Biochemist: The target is the HTH-type transcriptional regulator and antitoxin HigA from Rhodospira: MPPVTVHPIRTDADHRAALARIEHLMAADTPADDDELTVLAALVEDWEDRHIPMAPPEPLAAIRFRMEQQGLTLDDLAPLLGGQARAEDVLAGRRDLTVPMIRALRDHLGIPADVLIGHGPASAA

The starting nanobody, numbered sequentially rather than by an antibody scheme, is: QVQLQESGGGLVQPGGSLRLSCAASGLTSSNFALSWYRQAPGKERELVATTLASGSYAQYADSVKGRFTISRDNAKNTVSLQMNSLKPEDTAVYYCNLYQVVDDDEYEYWGQGTQVTVSS

Backbone model:
């Protein structure tokens, strides 16, 4: 197997560089990059465990935070989430976010799509 | 069925003000997002301002913050855009947009557009 050269993540700059490298390798999608991706992912995870003690916000928590920050009600979200009943189900975790909902939340509430794609309970399991 | 009718565009000098209005008809509910977009010649259409059902929330493009104010009158099903301190860069066709998801289907409606020209 060809060797993979990596180095420890020691700074915020190293962390950003590692994330950028991961993104590049995933876009290239070549089998030779799997070993590097595996090592980089482990290094990034270790650094984040030591320096980012909170898990990324769950998508529903991000929505609720934005609602609280902006004084939004269920009626405000209803047109973005498929109506009042569906919005209630989404906020209670009984219904997953769909791609149209994610786009609407990004465009109208300014919530980054990456946060919203951060997946519901199935991903956490 | 759903119709959006814009008004209030025109020619104005730099530093001037205009108020755009959009009347919505054919609606079955009031739970929808209302927005203003604009498209300058040779550019992509861009979101200018958006508001939601309550009318107390507004989000603006960075280029218009502090100068433009979106407002909504649910009794009249209208949305307005107060544009102050206008600049030549604000010259564009301004479009009213109504957006909602009903069940799993997206519904999006556009007005015909109203021209705003800021010229010295």
């Amino acid at each position: 197997m060809p060797p993979v050269t990596v180095h420890p993540i020691r700074t915020d700059a190293d962390h950003r560089a590692a994330l950028a490298r991961i993104e590049h390798l995933m876009a290239a999608d070549t089998p030779a990059d799997d070993d590097e991706l595996t090592v980089l992912a482990a290094l990034v995870e270790d650094w984040e465990d030591r320096h980012i003690p909170m898990a990324p916000p769950e998508p529903l928590a991000a929505i609720r935070f934005r609602m609280e920050q902006q004084g939004l009600t269920l009626d405000d979200l209803a047109p973005l989430l498929g109506g009042q009943a569906r919005a209630e189900d989404v906020l209670a975790g009984r219904r997953d976010l769909t791609v149209p909902m994610i786009r609407a939340l990004r465009d109208h509430l300014g919530i980054p799509a990456d946060v919203l794609i951060g997946h519901g309970p199935a991903s956490a399991a | 069925q759903v119709q959006l009718q814009e008004s209030g565009g025109g020619l104005v000098q730099p530093g001037g003000s205009l108020r755009l209005s959009c009347a919505a008809s054919g609606l079955t509910s009031s739970n929808f997002a209302l927005s203003w977009y604009r498209q300058a010649p040779g550019k992509e259409r861009e979101l200018v301002a958006t508001t939601l059902a309550s009318g107390s929330y507004a989000q603006y493009a960075d280029s218009v913050k502090g100068r433009f104010t979106i407002s909504r009158d649910n009794a009249k099903n209208t949305v307005s855009l107060q544009m102050n301190s206008l600049k030549p860069e604000d010259t564009a066709v301004y479009y009213c947009n109504l957006y909602q998801v009903v069940d799993d289907d997206e519904y999006e409606y556009w007005g015909q557009g109203t021209q705003v020209t800021v010229s010295s």

Structural biologist: All the structures and effects on binding here are computed predictions, not measurements.

Biochemist: The first variant gives the nanobody valine in place of Phe32, arginine in place of Ser56 and phenylalanine in place of Tyr99. What do the old residues touch?

Structural biologist: Tyr99, in CDR3, rests on the target's Leu80 and Ala104. Phe32 only grazes its Pro79, and Ser56 has no lasting contact. Predicted binding is improved, so this becomes the parent sequence. Phe99 keeps both partners and adds the target's His108, while Val32 and Arg56 stay peripheral. A ring without a hydroxyl may suit this nonpolar patch, though the three swaps share the credit.

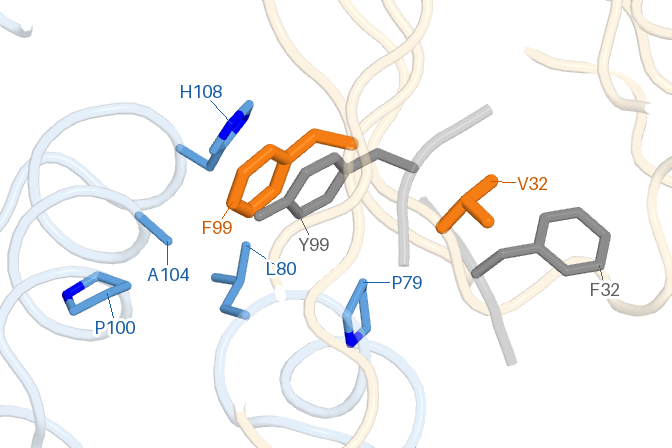
Phenylalanine in place of Tyr99 and valine in place of Phe32 near the target's Pro79, Leu80, Ala104 and His108, with old side chains gray, new ones orange and target residues blue. The close-ups each come from a single predicted structure, whose polar contacts are dashed; some don't hold up in repeat predictions, and the text doesn't count them.

Biochemist: What about phenylalanine in place of Leu52 and glutamine in place of Asp104?

Structural biologist: Leu52, in CDR2, lies against the target's Asp76 and Leu80, and Asp104, in CDR3, forms a salt bridge with its Arg86. The pair is predicted to destabilize the complex severely, leaving no reliable pose. The ring may be too bulky, and neutral glutamine cannot form a salt bridge.

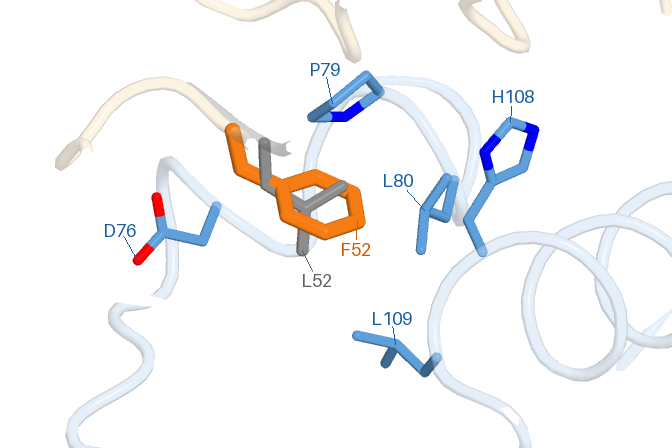
Phenylalanine in place of Leu52, with the target's Asp76, Pro79 and Leu80.

Biochemist: And serine in place of Thr50, leucine in place of Ala53 and asparagine in place of Asp104?

Structural biologist: Thr50 nestles against the target's His108 and hydrogen-bonds to it, Ala53's backbone bonds to its Asp76, and Asp104 pairs with its Arg86. Predicted binding is reduced, and the pose is uncertain. Losing threonine's methyl could loosen the fit, or the missing charge at 104 could again matter.

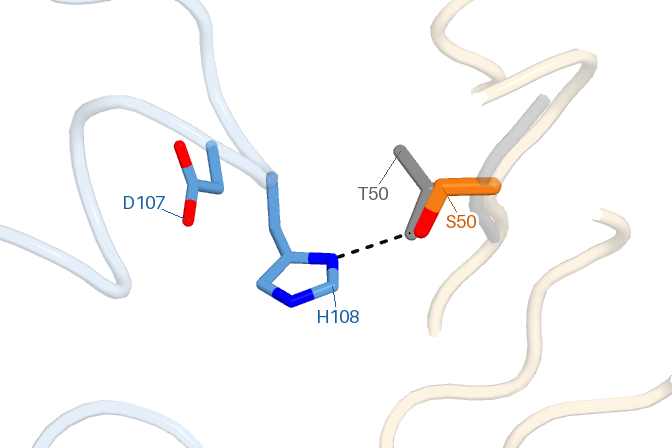
Serine in place of Thr50, with the target's Asp107 and His108.

Biochemist: Suppose we have leucine in place of Tyr57, leucine in place of Phe99 and phenylalanine in place of Glu106.

Structural biologist: Tyr57, in CDR2, covers the target's Gln70, Leu72 and Leu109 and hydrogen-bonds to its His108 backbone. Phe99 meets the target's Leu80, Ala104 and His108, and Glu106 its Pro100. This is predicted to diminish binding sharply, with no trustworthy placement. Smaller leucines probably cannot fill the space of the two rings.

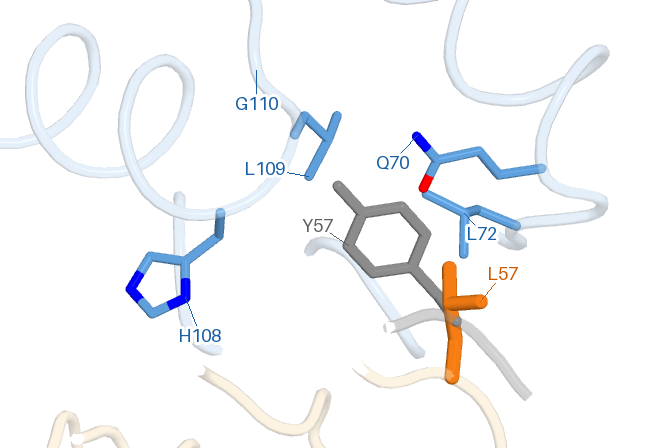
Leucine in place of Tyr57, with the target's Gln70, Leu72, His108 and Leu109.

Biochemist: How about tryptophan in place of Asn31 and valine in place of Gln100?

Structural biologist: Asn31, in CDR1, brushes the target's Asp75, Ala78 and Pro79, and Gln100 leans on that same proline. Predicted binding is greatly reduced, and no convincing pose emerges. Tryptophan may crowd the target helix, or branched valine may fit it poorly.

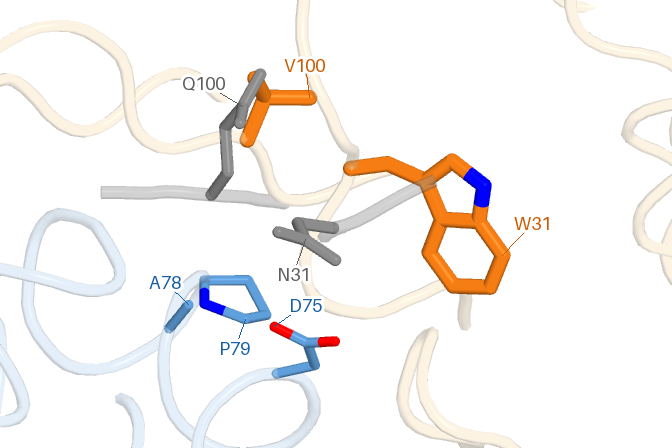
Tryptophan in place of Asn31 and valine in place of Gln100, laid onto the earlier design's pose beside the target's Asp75, Ala78 and Pro79.

Biochemist: What happens with serine in place of Asn31 and proline in place of Ala53?

Structural biologist: Asn31 skims that helix, and Ala53 has its backbone hydrogen bond to the target's Asp76. The variant is predicted to stabilize the complex substantially and becomes the parent sequence. Pro53 gives up the bond but sits against the target's Asp75, Asp76 and Pro79, while Ser31 makes only light contact. Proline plausibly adds a snug surface and stiffens CDR2, although serine may contribute too.

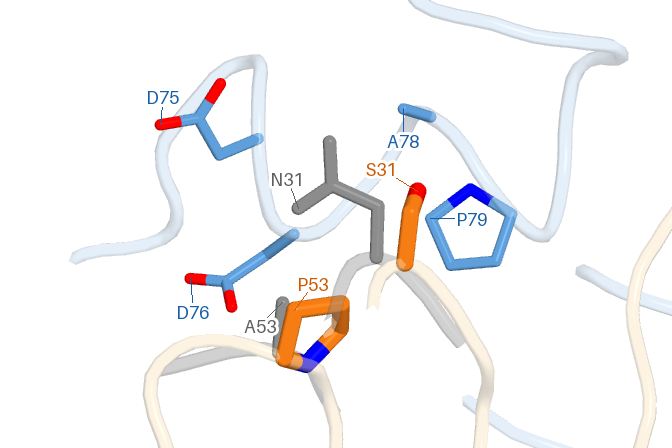
Proline in place of Ala53 and serine in place of Asn31, with the target's Asp75, Asp76, Ala78 and Pro79.

Biochemist: Now take leucine in place of Tyr57, isoleucine in place of Val102 and glutamate in place of Asp103.

Structural biologist: Tyr57 spans its patch as before, and Val102 hardly reaches the target's Gly82. Asp103 bonds to that glycine, backbone to backbone, and forms a salt bridge with the target's Arg86. The swaps are predicted to diminish binding. Leu57 keeps the target's Gln70 and Leu72 but loses Leu109 and the His108 bond. Glu103 loses the salt bridge, and Ile102 stays marginal. I suspect the shorter reach at 57.

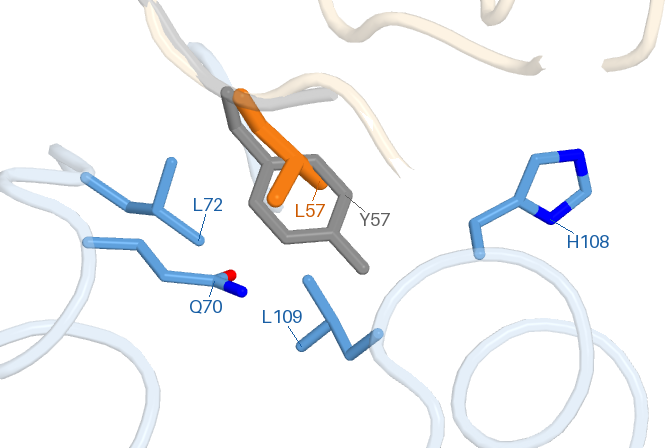
Leucine in place of Tyr57, with the old binder laid onto the new pose near the target's Gln70, Leu72, His108 and Leu109.

Biochemist: And lysine in place of Ser35, methionine in place of Leu52 and serine in place of Tyr57?

Structural biologist: Ser35 just reaches the target's His108, Leu52 rests on its Asp76 and Leu80, and Tyr57 covers the patch around its Leu72. Predicted binding is much reduced, with no dependable pose. Serine removes a broad contact surface and lysine may lack room, so methionine's own effect is unknown.

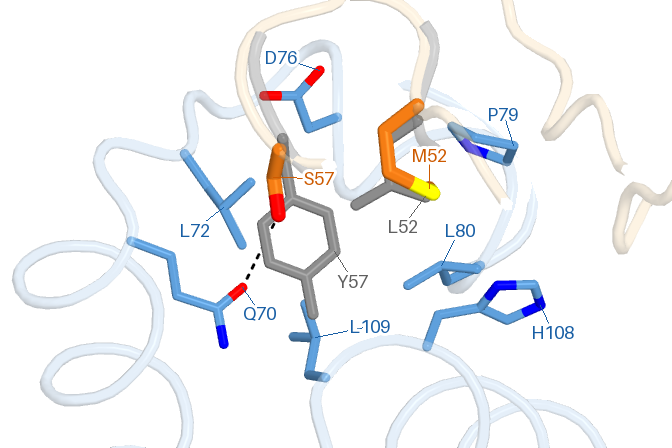
Methionine in place of Leu52 and serine in place of Tyr57, with the target's Leu72, Asp76, Leu80 and His108.

Biochemist: What does glycine in place of Asp103 do?

Structural biologist: Asp103 has the backbone bond to the target's Gly82, plus packing and a salt bridge with its Arg86. Predicted binding is essentially unchanged, and the parent sequence stays. Gly103 retains only the backbone bond. The side chain therefore seems dispensable, perhaps because the nanobody's Asp104 can also pair with that arginine.

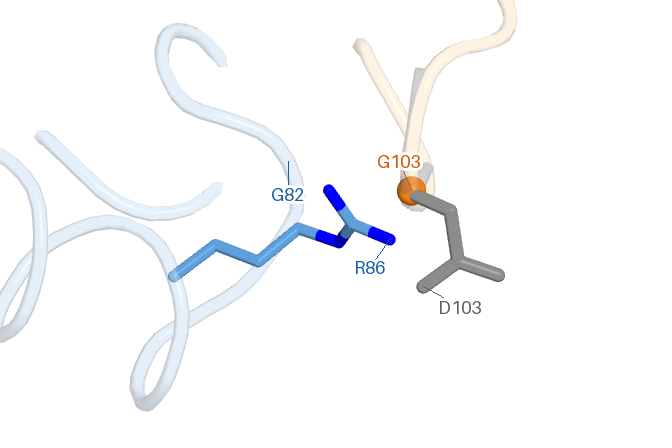
Glycine in place of Asp103, with the target's Gly82 and Arg86.

Biochemist: And isoleucine in place of Val101?

Structural biologist: Val101, in CDR3, makes backbone hydrogen bonds with the target's Pro79 and Gly82 and touches its Leu80, Gly82 and Pro100. This swap is predicted to boost binding and joins the parent sequence. Ile101 newly reaches the target's Met101, though it loses Leu80 and the Gly82 bond, and the nanobody's Phe99 slips off His108. The extra carbon probably fills the hydrophobic space by the target's Pro100 and Met101 better.

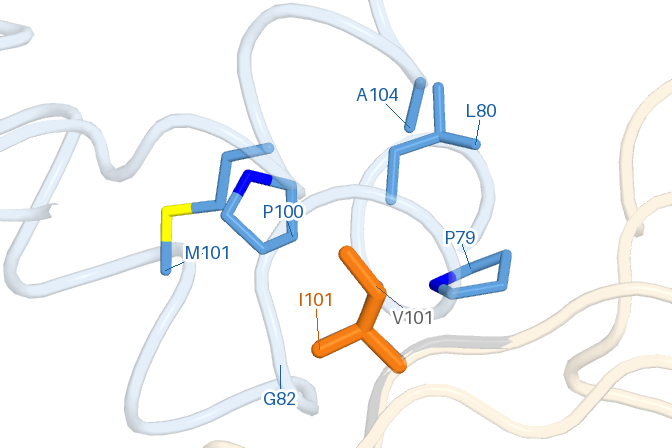
Isoleucine in place of Val101, with the old binder laid onto the new pose near the target's Pro79, Gly82, Pro100 and Met101.

Biochemist: What about glutamine in place of Thr50, tryptophan in place of Gln100 and tyrosine in place of Ile101?

Structural biologist: Thr50 holds the target's His108, Gln100 its Pro79, and Ile101 the space by its Pro100 and Met101. The variant is predicted to destabilize the complex. Yet Gln50 adds a bond to the target's Asp107 backbone, Trp100 keeps Pro79, and Tyr101 gains Leu80 and Leu81. Elsewhere, the nanobody's Tyr57 loses its bond to His108. The larger residues may shift the fit, but the contacts offer no clear explanation.

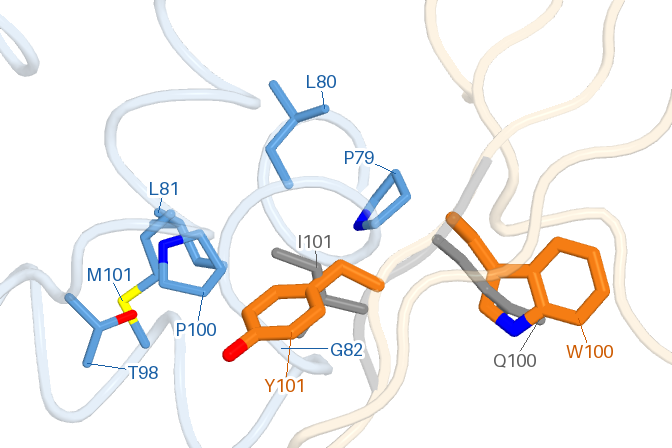
Tyrosine in place of Ile101 and tryptophan in place of Gln100, with the target's Pro79, Leu80, Leu81 and Met101.

Biochemist: Consider serine in place of Tyr57, tyrosine in place of Gln59 and histidine in place of Asp103.

Structural biologist: Tyr57 has its usual partners, Gln59 grazes the target's His108 and Leu109, and Asp103 engages its Gly82 and Arg86. Predicted binding is reduced. Ser57 scarcely contacts anything, Tyr59 settles on the target's Leu109 and Gly110, and His103 keeps the backbone bonds. The nanobody's Leu52 also loses the target's Leu80. A ring at 59 apparently cannot make up for the one removed at 57.

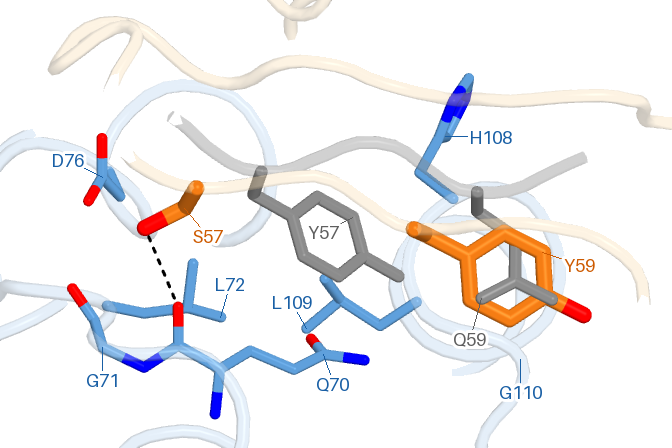
Serine in place of Tyr57 and tyrosine in place of Gln59, with the target's Gln70, Leu72, Leu109 and Gly110.

Biochemist: How about lysine in place of Pro53 and tyrosine in place of Arg56?

Structural biologist: Pro53 sits on the target's Asp75, Asp76 and Pro79, while Arg56 brushes its Gly71 and Thr73. Predicted binding is about the same, so neither swap is kept. Lys53 forms a salt bridge with the target's Asp75 and restores the backbone bond to Asp76, and Tyr56 finds no stable partner. Polar bonds to this acidic stretch may offset the lost proline packing.

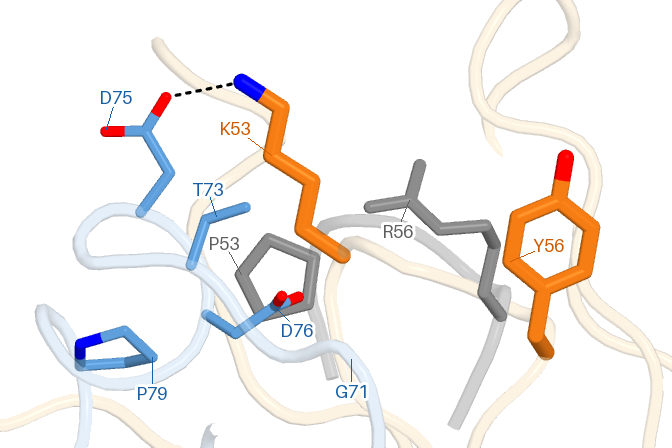
Lysine in place of Pro53 and tyrosine in place of Arg56, with the target's Gly71, Thr73, Asp75 and Asp76.

Biochemist: And aspartate in place of Ala33 with lysine in place of Ser54?

Structural biologist: Ala33 tucks against the target's His108, and Ser54 hydrogen-bonds to its Asp76 through both backbone and side chain. The pair is predicted to diminish binding drastically, and the pose cannot be trusted. Aspartate may bury a charge in a tight spot, and lysine is probably too long to reproduce serine's close bond.

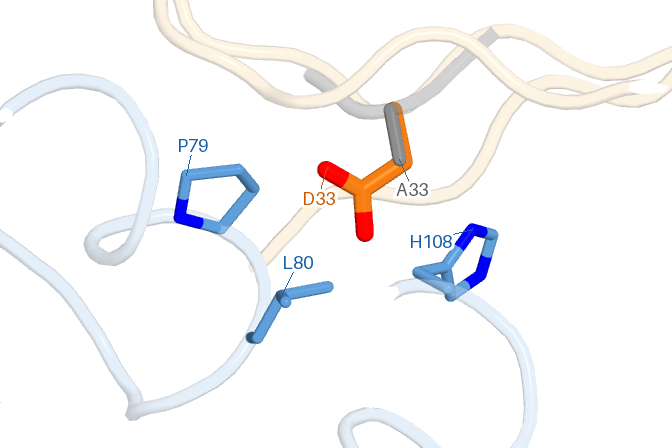
Aspartate in place of Ala33, laid onto the earlier design's pose near the target's Pro79, Leu80 and His108.

Biochemist: What about threonine in place of Glu106?

Structural biologist: Glu106, in CDR3, lies on the target's Pro100 and forms a salt bridge with its Arg103. Predicted binding is practically unchanged, and the parent sequence stands. Thr106 loses the bridge and only skims the proline. Water may compete for that charge pair, leaving it little net value.

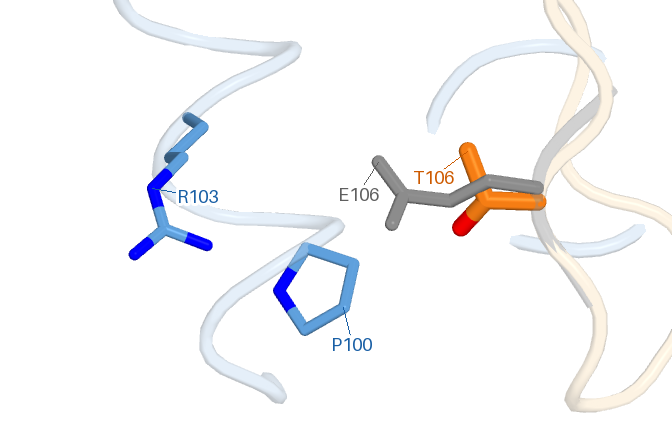
Threonine in place of Glu106, with the target's Pro100 and Arg103.

Biochemist: And isoleucine in place of Glu106?

Structural biologist: The same contacts with the target's Pro100 and Arg103 are at stake. Predicted binding again holds level, and glutamate stays. Ile106 rests on the proline without a salt bridge, and the nanobody's Phe99 regains the target's His108. Position 106 seems to accept charged, polar and nonpolar residues alike.

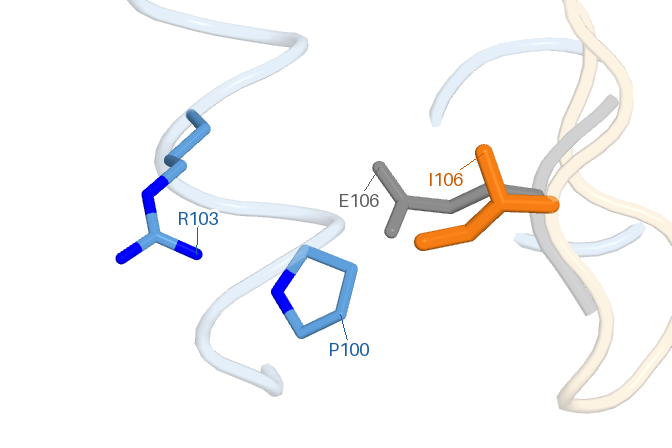
Isoleucine in place of Glu106, with the target's Pro100 and Arg103.

Biochemist: Which design is best overall?

Structural biologist: The one carrying Ser31, Val32, Pro53, Arg56, Phe99 and Ile101. Its modelled interface is confident, and predicted binding is far better than at the start: QVQLQESGGGLVQPGGSLRLSCAASGLTSSSVALSWYRQAPGKERELVATTLPSGRYAQYADSVKGRFTISRDNAKNTVSLQMNSLKPEDTAVYYCNLFQIVDDDEYEYWGQGTQVTVSS

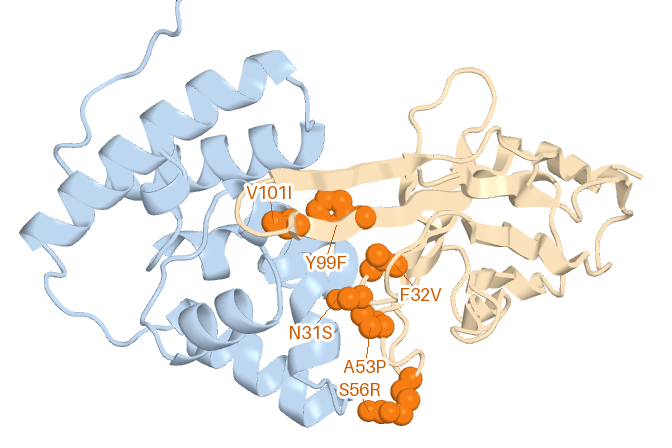
The whole final complex, with the target pale blue, the nanobody pale orange and side chains that differ from the start as orange spheres.

Biochemist: So what does this target want from a binder?

Structural biologist: The predictions favor close, moderately sized contacts around the target's Asp76, Pro79, Leu80 and His108. In CDR2, that means Thr50 on His108, Leu52 on Leu80, Ser54 bonding to Asp76, and Pro53 on the same helix, where lysine also seems workable. Tyr57 supplies a broad ring and a hydroxyl, and every variant lacking it fares worse. CDR1 does well with small residues at 31 and 33.

In CDR3, they favor phenylalanine at 99, Gln100 on the target's Pro79, isoleucine at 101 reaching its Met101, and probably an acid at 104 facing its Arg86. The charges at 103 and 106 each look optional.

They argue against shrinking the rings at 57 and 99, adding bulk at 31, 52 or 100, and placing charges at 33, 35 or 54. Those warnings come from combined swaps, so each is tentative for any single position.